# Fitting a minibinder to a charged site on arsenate reductase

A patch rich in arginine and lysine poses a chemical problem: its charges are already comfortable in water, and a binder must make up for any water it displaces. This site on bacterial arsenate reductase also has acidic residues close to the basic ones.

Target sequence: MTTITIYHNPRCSKSRAALAILKEKGHTANIIEYLKQGVSEQEIQQLLNQLDLSIADILRQNEDYYKTHKLNTIIDEKSLINHLIQAPKLLQRPIVIYNNKAIIARPPERVLEIL

Starting minibinder, 88 residues: QNLKEAFKSKKGKKLYEIFKRVLQKMFDDDGDPDEFVEELIKLSLEELSELKGDFREDLEDESEVPKDFVEDYVDEFFAYLLKRKAAQ

The two are predicted to dock like this:
Amino acid sequence: MTTITIYHNPRCSKSRAALAILKEKGHTANIIEYLKQGVSEQEIQQLLNQLDLSIADILRQNEDYYKTHKLNTIIDEKSLINHLIQAPKLLQRPIVIYNNKAIIARPPERVLEIL
Amino acid sequence: QNLKEAFKSKKGKKLYEIFKRVLQKMFDDDGDPDEFVEELIKLSLEELSELKGDFREDLEDESEVPKDFVEDYVDEFFAYLLKRKAAQ
């Protein structure tokens, strides 16, 4: 049985909605509260691979940190990854992983695409 | 000073209703917004910084809030929270 994993922020309404859809469809998810645990470089690299996205695609651009550190001006992937490690709130959420593929569930109904 | 008293001017009454709805959505609870504020002022400054992004998102979803005013409204609410936190 393949495990569904969700990178979850319980204070985010979209993240809660995605988890609720998974439960409604009969799935039990492995929940990662990344704001408490942080994210490692290895986790970030795996997420980018499973999402098939760039680091820039998974950073939340409306966060104060993004603006004050002028992350839009940074081209270097390693530098952006280091900023995400330093400030996990930058991670776009929720991210749902199933069968070695991932999606950003925005809107939350996108979780249905990966099931 | 509770949330309703802080925002009792004509402009502030509109903000109070918006903040009430956003807080109720964030907590997934139709309860008293002042109880939610009491929970929020217990958070560390770092936790409040994380919450700000969540608050902004839910505020952006409010149909009554023009996009140009989102940051002003975020600033209003978090100025209130920081004032309350400092008074503890």
């Amino acid at each position: 049985m393949t495990t569904i994993t969700i990178y979850h922020n319980p204070r985010c309404s979209k993240s809660r909605a995605a988890l609720a859809i998974l439960k409604e469809k009969g799935h039990t998810a492995n929940i990662i509260e990344y704001l408490k645990q942080g994210v490692s470089e290895q986790e970030i690299q795996q997420l980018l691979n499973q999402l098939d996205l760039s680091i820039a695609d998974i950073l939340r651009q409306n966060e104060d940190y993004y603006k004050t550190h002028k992350l839009n001006t940074i081209i270097d992937e390693k530098s952006l990854i280091n900023h995400l490690i330093q400030a996990p709130k930058l991670l776009q959420r929720p991210i749902v992983i199933y069968n070695n593929k991932a999606i950003i569930a925005r809107p939350p109904e996108r979780v249905l695409e990966i099931l | 000073q509770n949330l309703k008293e802080a925002f009792k001017s004509k402009k502030g009454k509109k903000l109070y209703e918006i903040f009430k709805r956003v807080l109720q959505k964030m907590f997934d609870d139709d309860g008293d917004p002042d109880e939610f504020v009491e929970e929020l002022i217990k958070l560390s400054l770092e936790e409040l910084s994380e919450l700000k992004g969540d608050f902004r998102e839910d505020l952006e979803d409010e149909s009554e809030v023009p996009k140009d005013f989102v940051e002003d409204y975020v600033d209003e609410f978090f100025a209130y929270l920081l004032k309350r936190k400092a008074a503890q």

The starting design meets the site mainly through helix 3. It is the first baseline, the best design so far against which a replacement is judged. All structures and outcomes here come from computation, so the rankings reflect predicted interfaces rather than measured affinities.

## 1. R56Q

Q: What happens when R56Q puts glutamine in place of arginine in the binder's helix 3?

A: Predicted binding is weaker. In the baseline, Arg56 forms a salt bridge with target Asp64, lies against target Asn62 and hydrogen-bonds to its backbone. The variant cannot be placed reliably, but a shorter, neutral side chain would give up the charge pair.

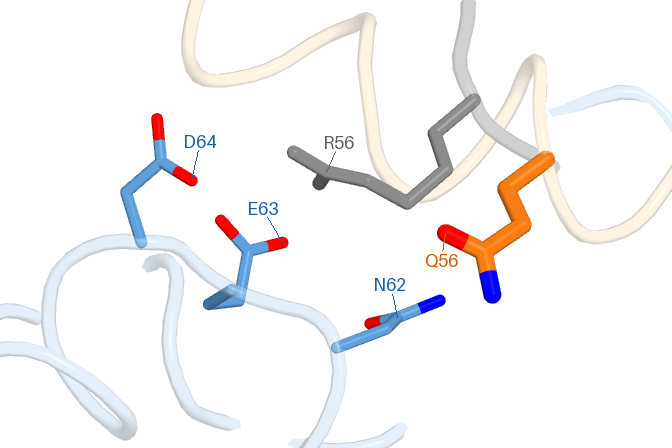
R56Q is shown with the old side chain in gray, the new one in orange and target Asn62, Glu63 and Asp64 in blue. Dashes in these pictures mark polar contacts in a single prediction; some don't hold up in repeat predictions, and the text doesn't count them.

## 2. R56S

Q: How does a small hydroxyl side chain, R56S, fare at that position?

A: The design ranks lower, and its binding geometry is uncertain. Serine can hydrogen-bond, but probably lacks the reach and charge to take over from arginine.

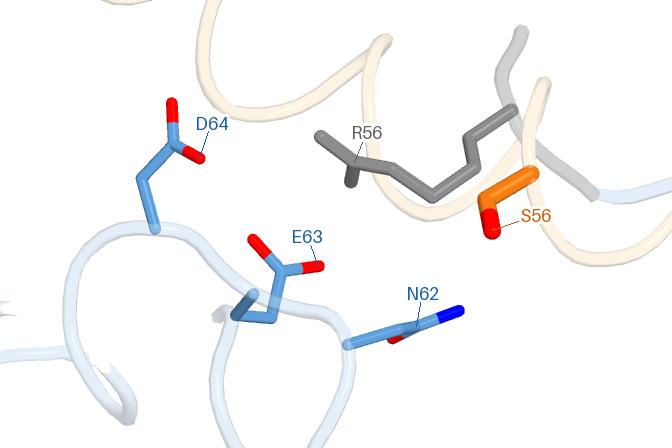
R56S appears beside target Asn62, Glu63 and Asp64.

## 3. E57Y

Q: What does an aromatic ring do one position along, in E57Y?

A: Computed binding goes down. Binder Glu57 makes salt bridges with target Arg60, Arg93 and Arg106. No dependable pose emerges with tyrosine, and the likely cost is removing a negative charge from this arginine cluster.

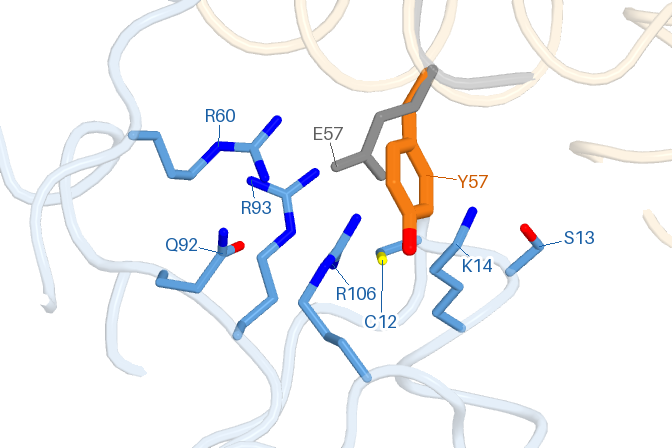
E57Y is laid onto the earlier design's pose near target Arg60, Arg93 and Arg106.

## 4. L51V

Q: Does it matter if L51V shortens a hydrophobic side chain in helix 3?

A: Predicted binding is far stronger, and this design becomes the baseline. Both leucine and valine rest against target Arg11, so the contacts do not explain the gain. An arginine offers a nonpolar stem as well as a charged tip, and the more compact valine may simply fit beside it better.

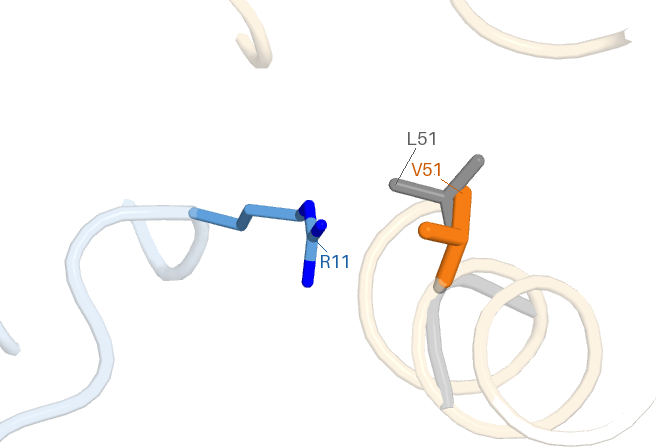
L51V is shown with target Arg11.

## 5. E50R

Q: With Val51 in place, what follows from reversing the neighbouring charge through E50R?

A: The modelled interaction gets much weaker. Binder Glu50 sits against target Leu35 and Lys89, whereas the variant has no trustworthy placement. Bringing a positive charge toward that lysine plausibly causes repulsion.

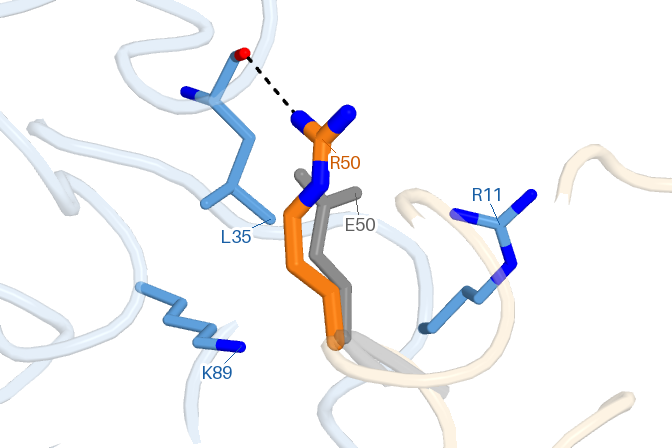
E50R appears with target Arg11, Leu35 and Lys89.

## 6. D58T

Q: How does D58T, threonine for aspartate in helix 3, affect the design?

A: It ranks far lower. Binder Asp58 hydrogen-bonds to target Ser13, while threonine keeps no lasting contact. Elsewhere, binder Glu50 and Asp54 gain salt bridges to target Arg11, and binder Lys52 settles against target Asp64. These additions apparently cannot make up for the aspartate.

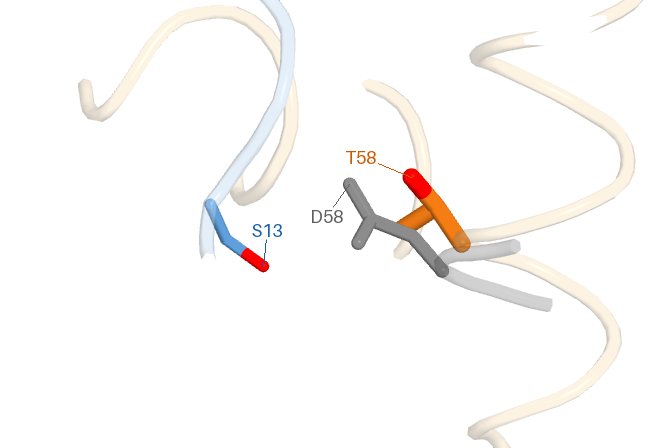
D58T is shown beside target Ser13.

## 7. K52M

Q: What if K52M swaps a helix 3 lysine for an uncharged chain of similar size?

A: The replacement is predicted to be strongly deleterious. Binder Lys52 pairs with target Asp64 in a salt bridge that methionine cannot form. That loss is a reasonable explanation, although the variant's own contacts remain unresolved.

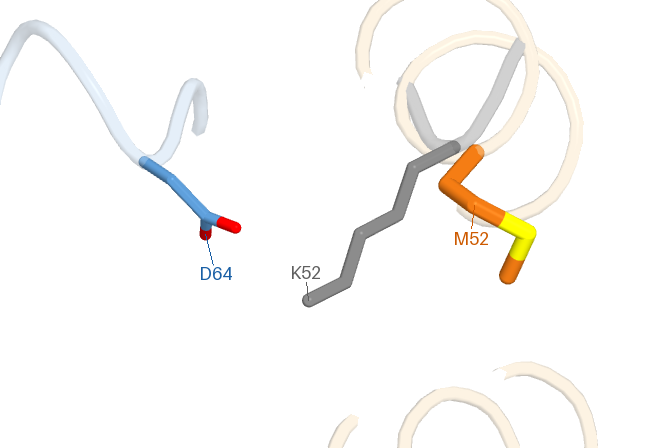
K52M is overlaid on the earlier design's pose beside target Asp64.

## 8. S49Q

Q: What comes of lengthening a polar side chain in helix 3 with S49Q?

A: Computed binding drops sharply. Binder Ser49 hydrogen-bonds to target Lys89, and the glutamine design finds no convincing pose. Since glutamine can also accept a hydrogen bond, the trouble may be its size or where its polar group ends up.

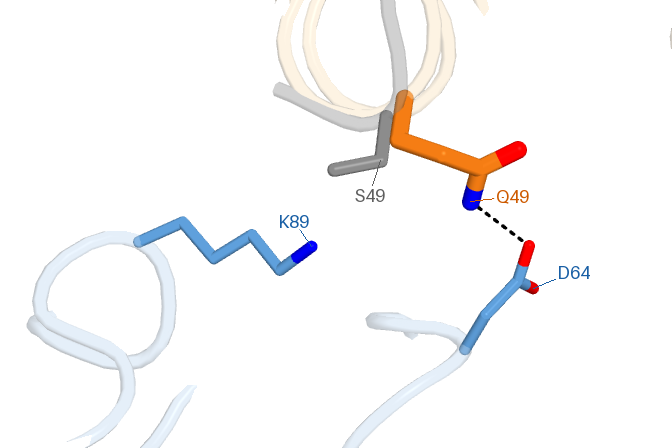
S49Q appears with target Asp64 and Lys89.

## 9. D58Q

Q: How does binder position 58 respond to an amide, D58Q?

A: Predicted binding is much weaker, with no clear arrangement of the complex. Glutamine is longer than aspartate and neutral, and either difference could disturb the hydrogen bond to target Ser13.

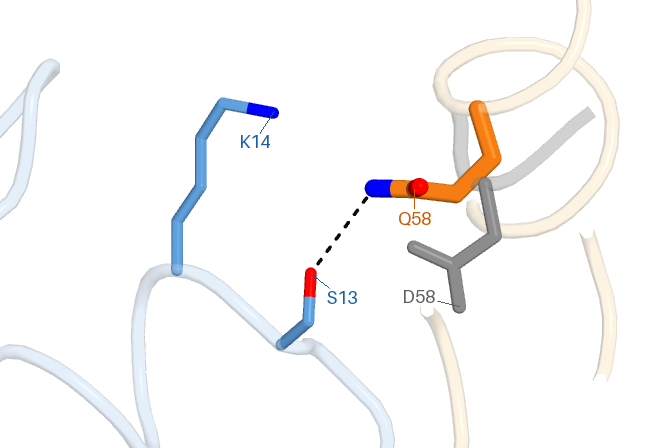
D58Q is shown near target Ser13 and Lys14.

## 10. E57W

Q: What is the effect of tryptophan at binder position 57, E57W?

A: The design ranks far below the baseline and cannot be positioned with confidence. Like tyrosine, tryptophan removes the charge that pairs with target Arg60, Arg93 and Arg106. Rings can stack on arginine, but that seems a poor substitute here.

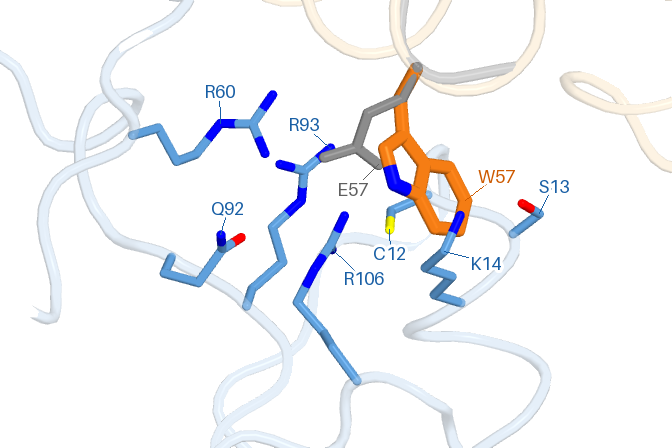
E57W is laid onto the earlier design's pose among target residues including Arg60, Arg93 and Arg106.

## 11. E50Y

Q: Where does E50Y, with tyrosine at binder position 50, rank?

A: It ranks lower. Tyrosine keeps glutamate's contact with target Lys89 but loses the one with Leu35. The penalty is milder than with arginine, which would fit a basic neighbourhood that prefers an acid and tolerates a neutral group better than a positive one.

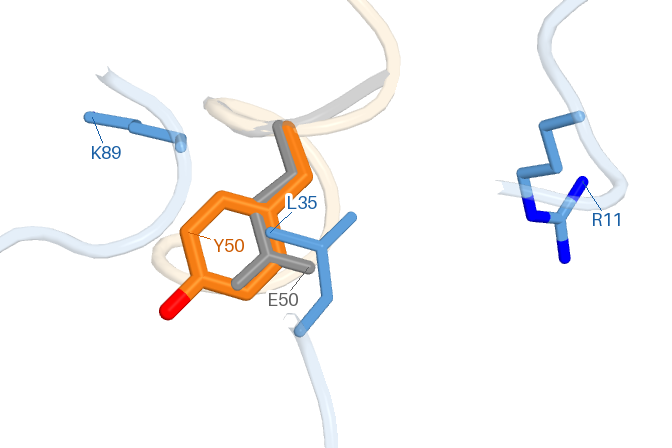
E50Y appears beside target Arg11, Leu35 and Lys89.

## 12. D61W

Q: What happens near the end of helix 3 when D61W introduces tryptophan?

A: The modelled interaction gets far weaker. Binder Asp61 forms a salt bridge with target Lys14. With no reliable structure for the variant, lost charge and added bulk are both possible causes.

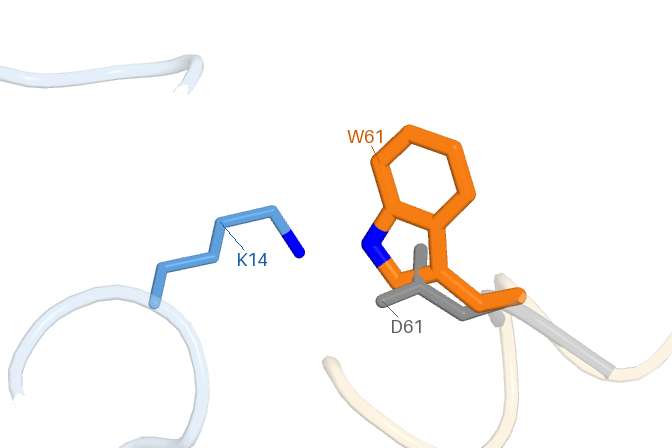
D61W is overlaid on the earlier design's pose next to target Lys14.

## 13. S63D

Q: What does S63D do by adding an acid to a binder loop?

A: It is predicted to be about neutral, and the baseline keeps Ser63. Neither serine nor aspartate touches the target consistently. Extra negative charge seems to bring little when it has no partner.

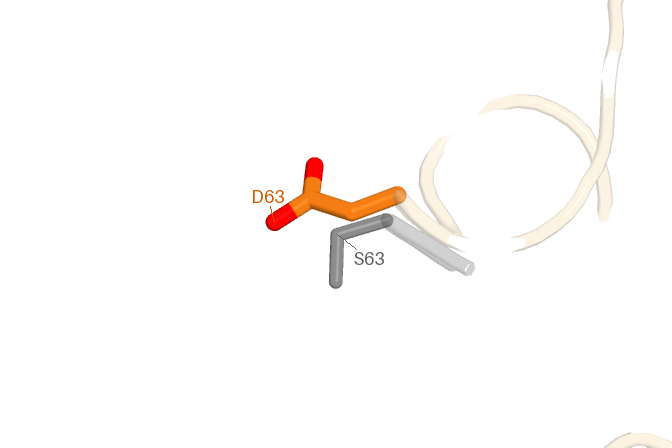
S63D is shown with no target residue close enough to draw.

## 14. D58S

Q: How does serine compare with aspartate at binder position 58, in D58S?

A: Computed binding falls steeply, and the pose is left in doubt. A hydroxyl could in principle bond to target Ser13, yet serine, threonine and glutamine all fare badly. This suggests that polarity alone is insufficient and that the carboxylate matters.

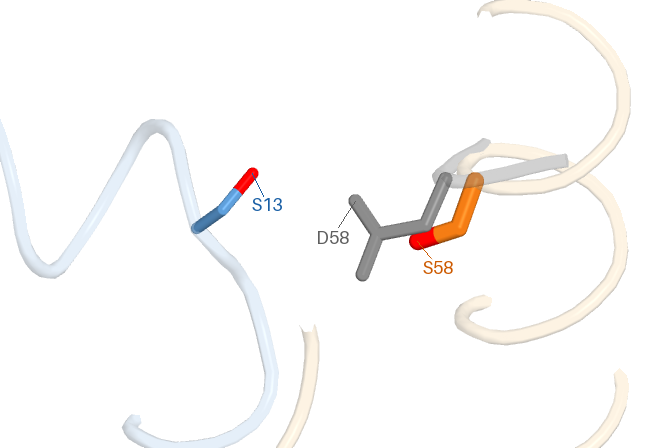
D58S appears with target Ser13.

## 15. E46W

Q: What results from placing tryptophan early in helix 3 with E46W?

A: Predicted binding is weaker. In the baseline, Glu46 forms a salt bridge with target Lys89. Tryptophan instead leans on target Ala87, and binder Lys52 gains close contact with target Asp64. The new packing appears to be worth less than the charge pair.

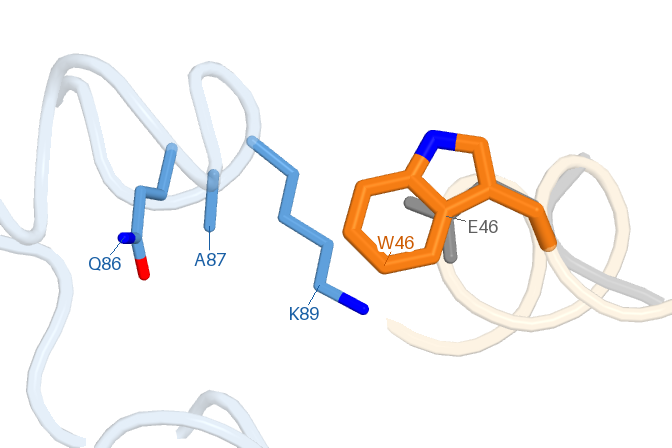
E46W is shown with target Gln86, Ala87 and Lys89.

## 16. R56E

Q: How does the binder take a charge reversal at position 56, R56E?

A: The design ranks much lower and yields no well-defined complex. Glutamate would put a negative charge where arginine pairs with target Asp64, probably turning attraction into repulsion. Arginine's contacts with target Asn62 may be lost too.

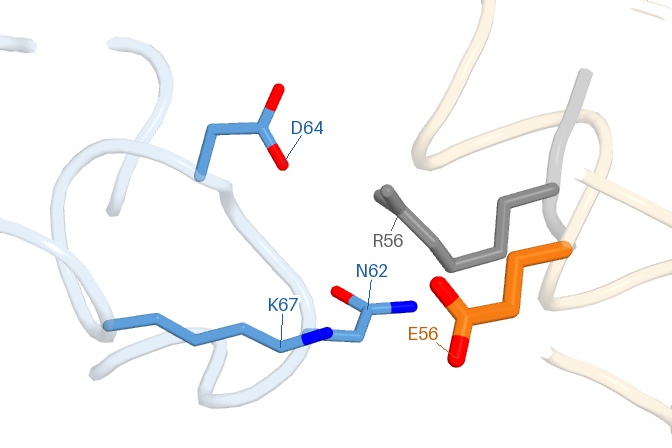
R56E appears near target Asn62, Asp64 and Lys67.

## 17. D58F

Q: What about a hydrophobic ring at binder position 58, D58F?

A: This is predicted to be highly deleterious. The variant's placement is uncertain, but a phenylalanine side chain cannot hydrogen-bond to target Ser13. Because small replacements also do poorly, losing aspartate is a more consistent explanation than crowding alone.

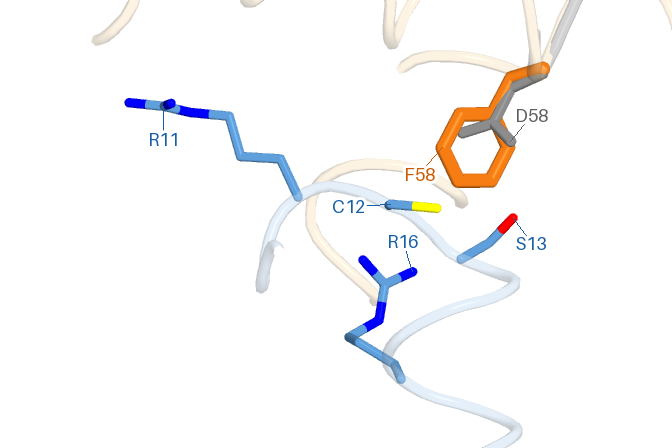
D58F is laid onto the earlier design's pose near target Arg11, Cys12, Ser13 and Arg16.

## 18. E57D

Q: What changes when E57D shortens the acid at binder position 57 by one carbon?

A: The modelled interaction gets far stronger, and Asp57 joins Val51 in the baseline. Aspartate keeps the salt bridges to target Arg60, Arg93 and Arg106, while binder Lys52 gains packing against target Asp64. The acid's partners are unchanged, so they do not explain the large gain. Perhaps the shorter, less flexible chain holds its charge in a better position.

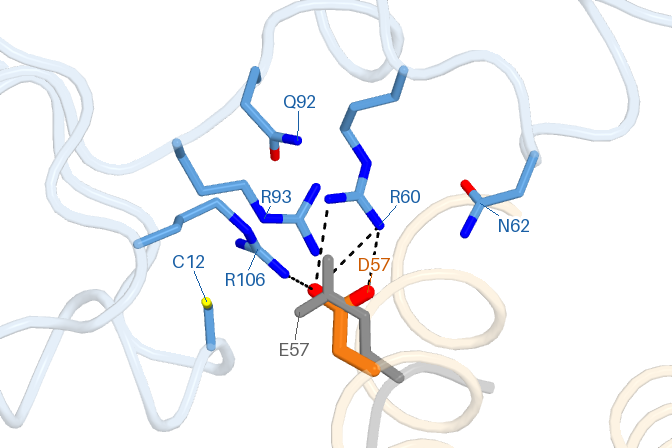
E57D is shown among target residues including Arg60, Arg93 and Arg106.

## 19. D61Q

Q: With Val51 and Asp57 present, how does glutamine at binder position 61, D61Q, perform?

A: Computed binding goes down a long way. Aspartate's salt bridge with target Lys14 gives way to a glancing contact. Taken with the tryptophan result, this points to the negative charge as the important feature.

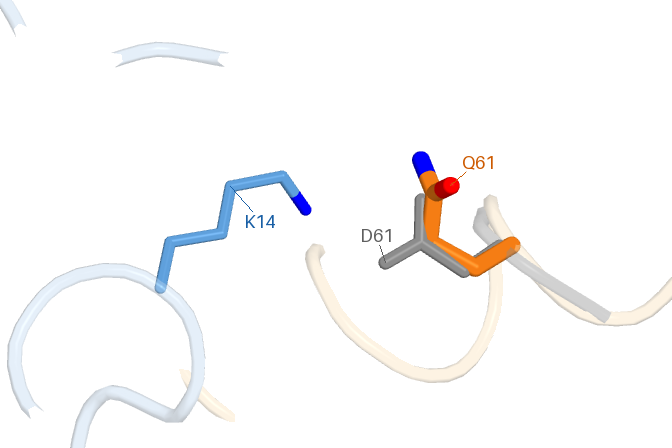
D61Q appears beside target Lys14.

## The best design and what the target favors

The best design is L51V/E57D, which ranks far higher than the start and has a confidently predicted interface.

Final sequence: QNLKEAFKSKKGKKLYEIFKRVLQKMFDDDGDPDEFVEELIKLSLEELSEVKGDFRDDLEDESEVPKDFVEDYVDEFFAYLLKRKAAQ

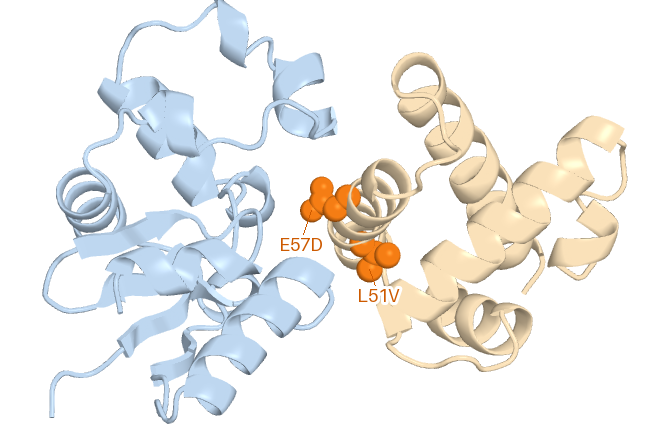
The whole final complex shows the target in pale blue and the binder in pale orange, with the L51V/E57D side chains as orange spheres.

The predictions favor a binder whose helix 3 presents acids to specific partners. Asp57 meets target Arg60, Arg93 and Arg106, where aspartate outranks glutamate and both aromatic replacements fare poorly. Position 58 favors aspartate for target Ser13, as does position 61 for target Lys14. Binder Asp54 also engages target Asn9, Arg11, Cys12 and Arg93, and helix 1 residues Lys25 and Met26 make backbone hydrogen bonds with target Arg16, although no design tests these positions.

Around target Lys89, the preferred binder residues are Glu46, a small polar Ser49 and Glu50. Against target Arg11, compact Val51 is favored over leucine. Opposite target Asp64 the charge preference flips, calling for the long, positive side chains of binder Lys52 and Arg56.

The predictions argue against neutralizing or reversing paired charges, or trading them for aromatic bulk, and they show no benefit from a loop acid without a partner. They favor keeping each contact's chemistry while adjusting side-chain length to fit.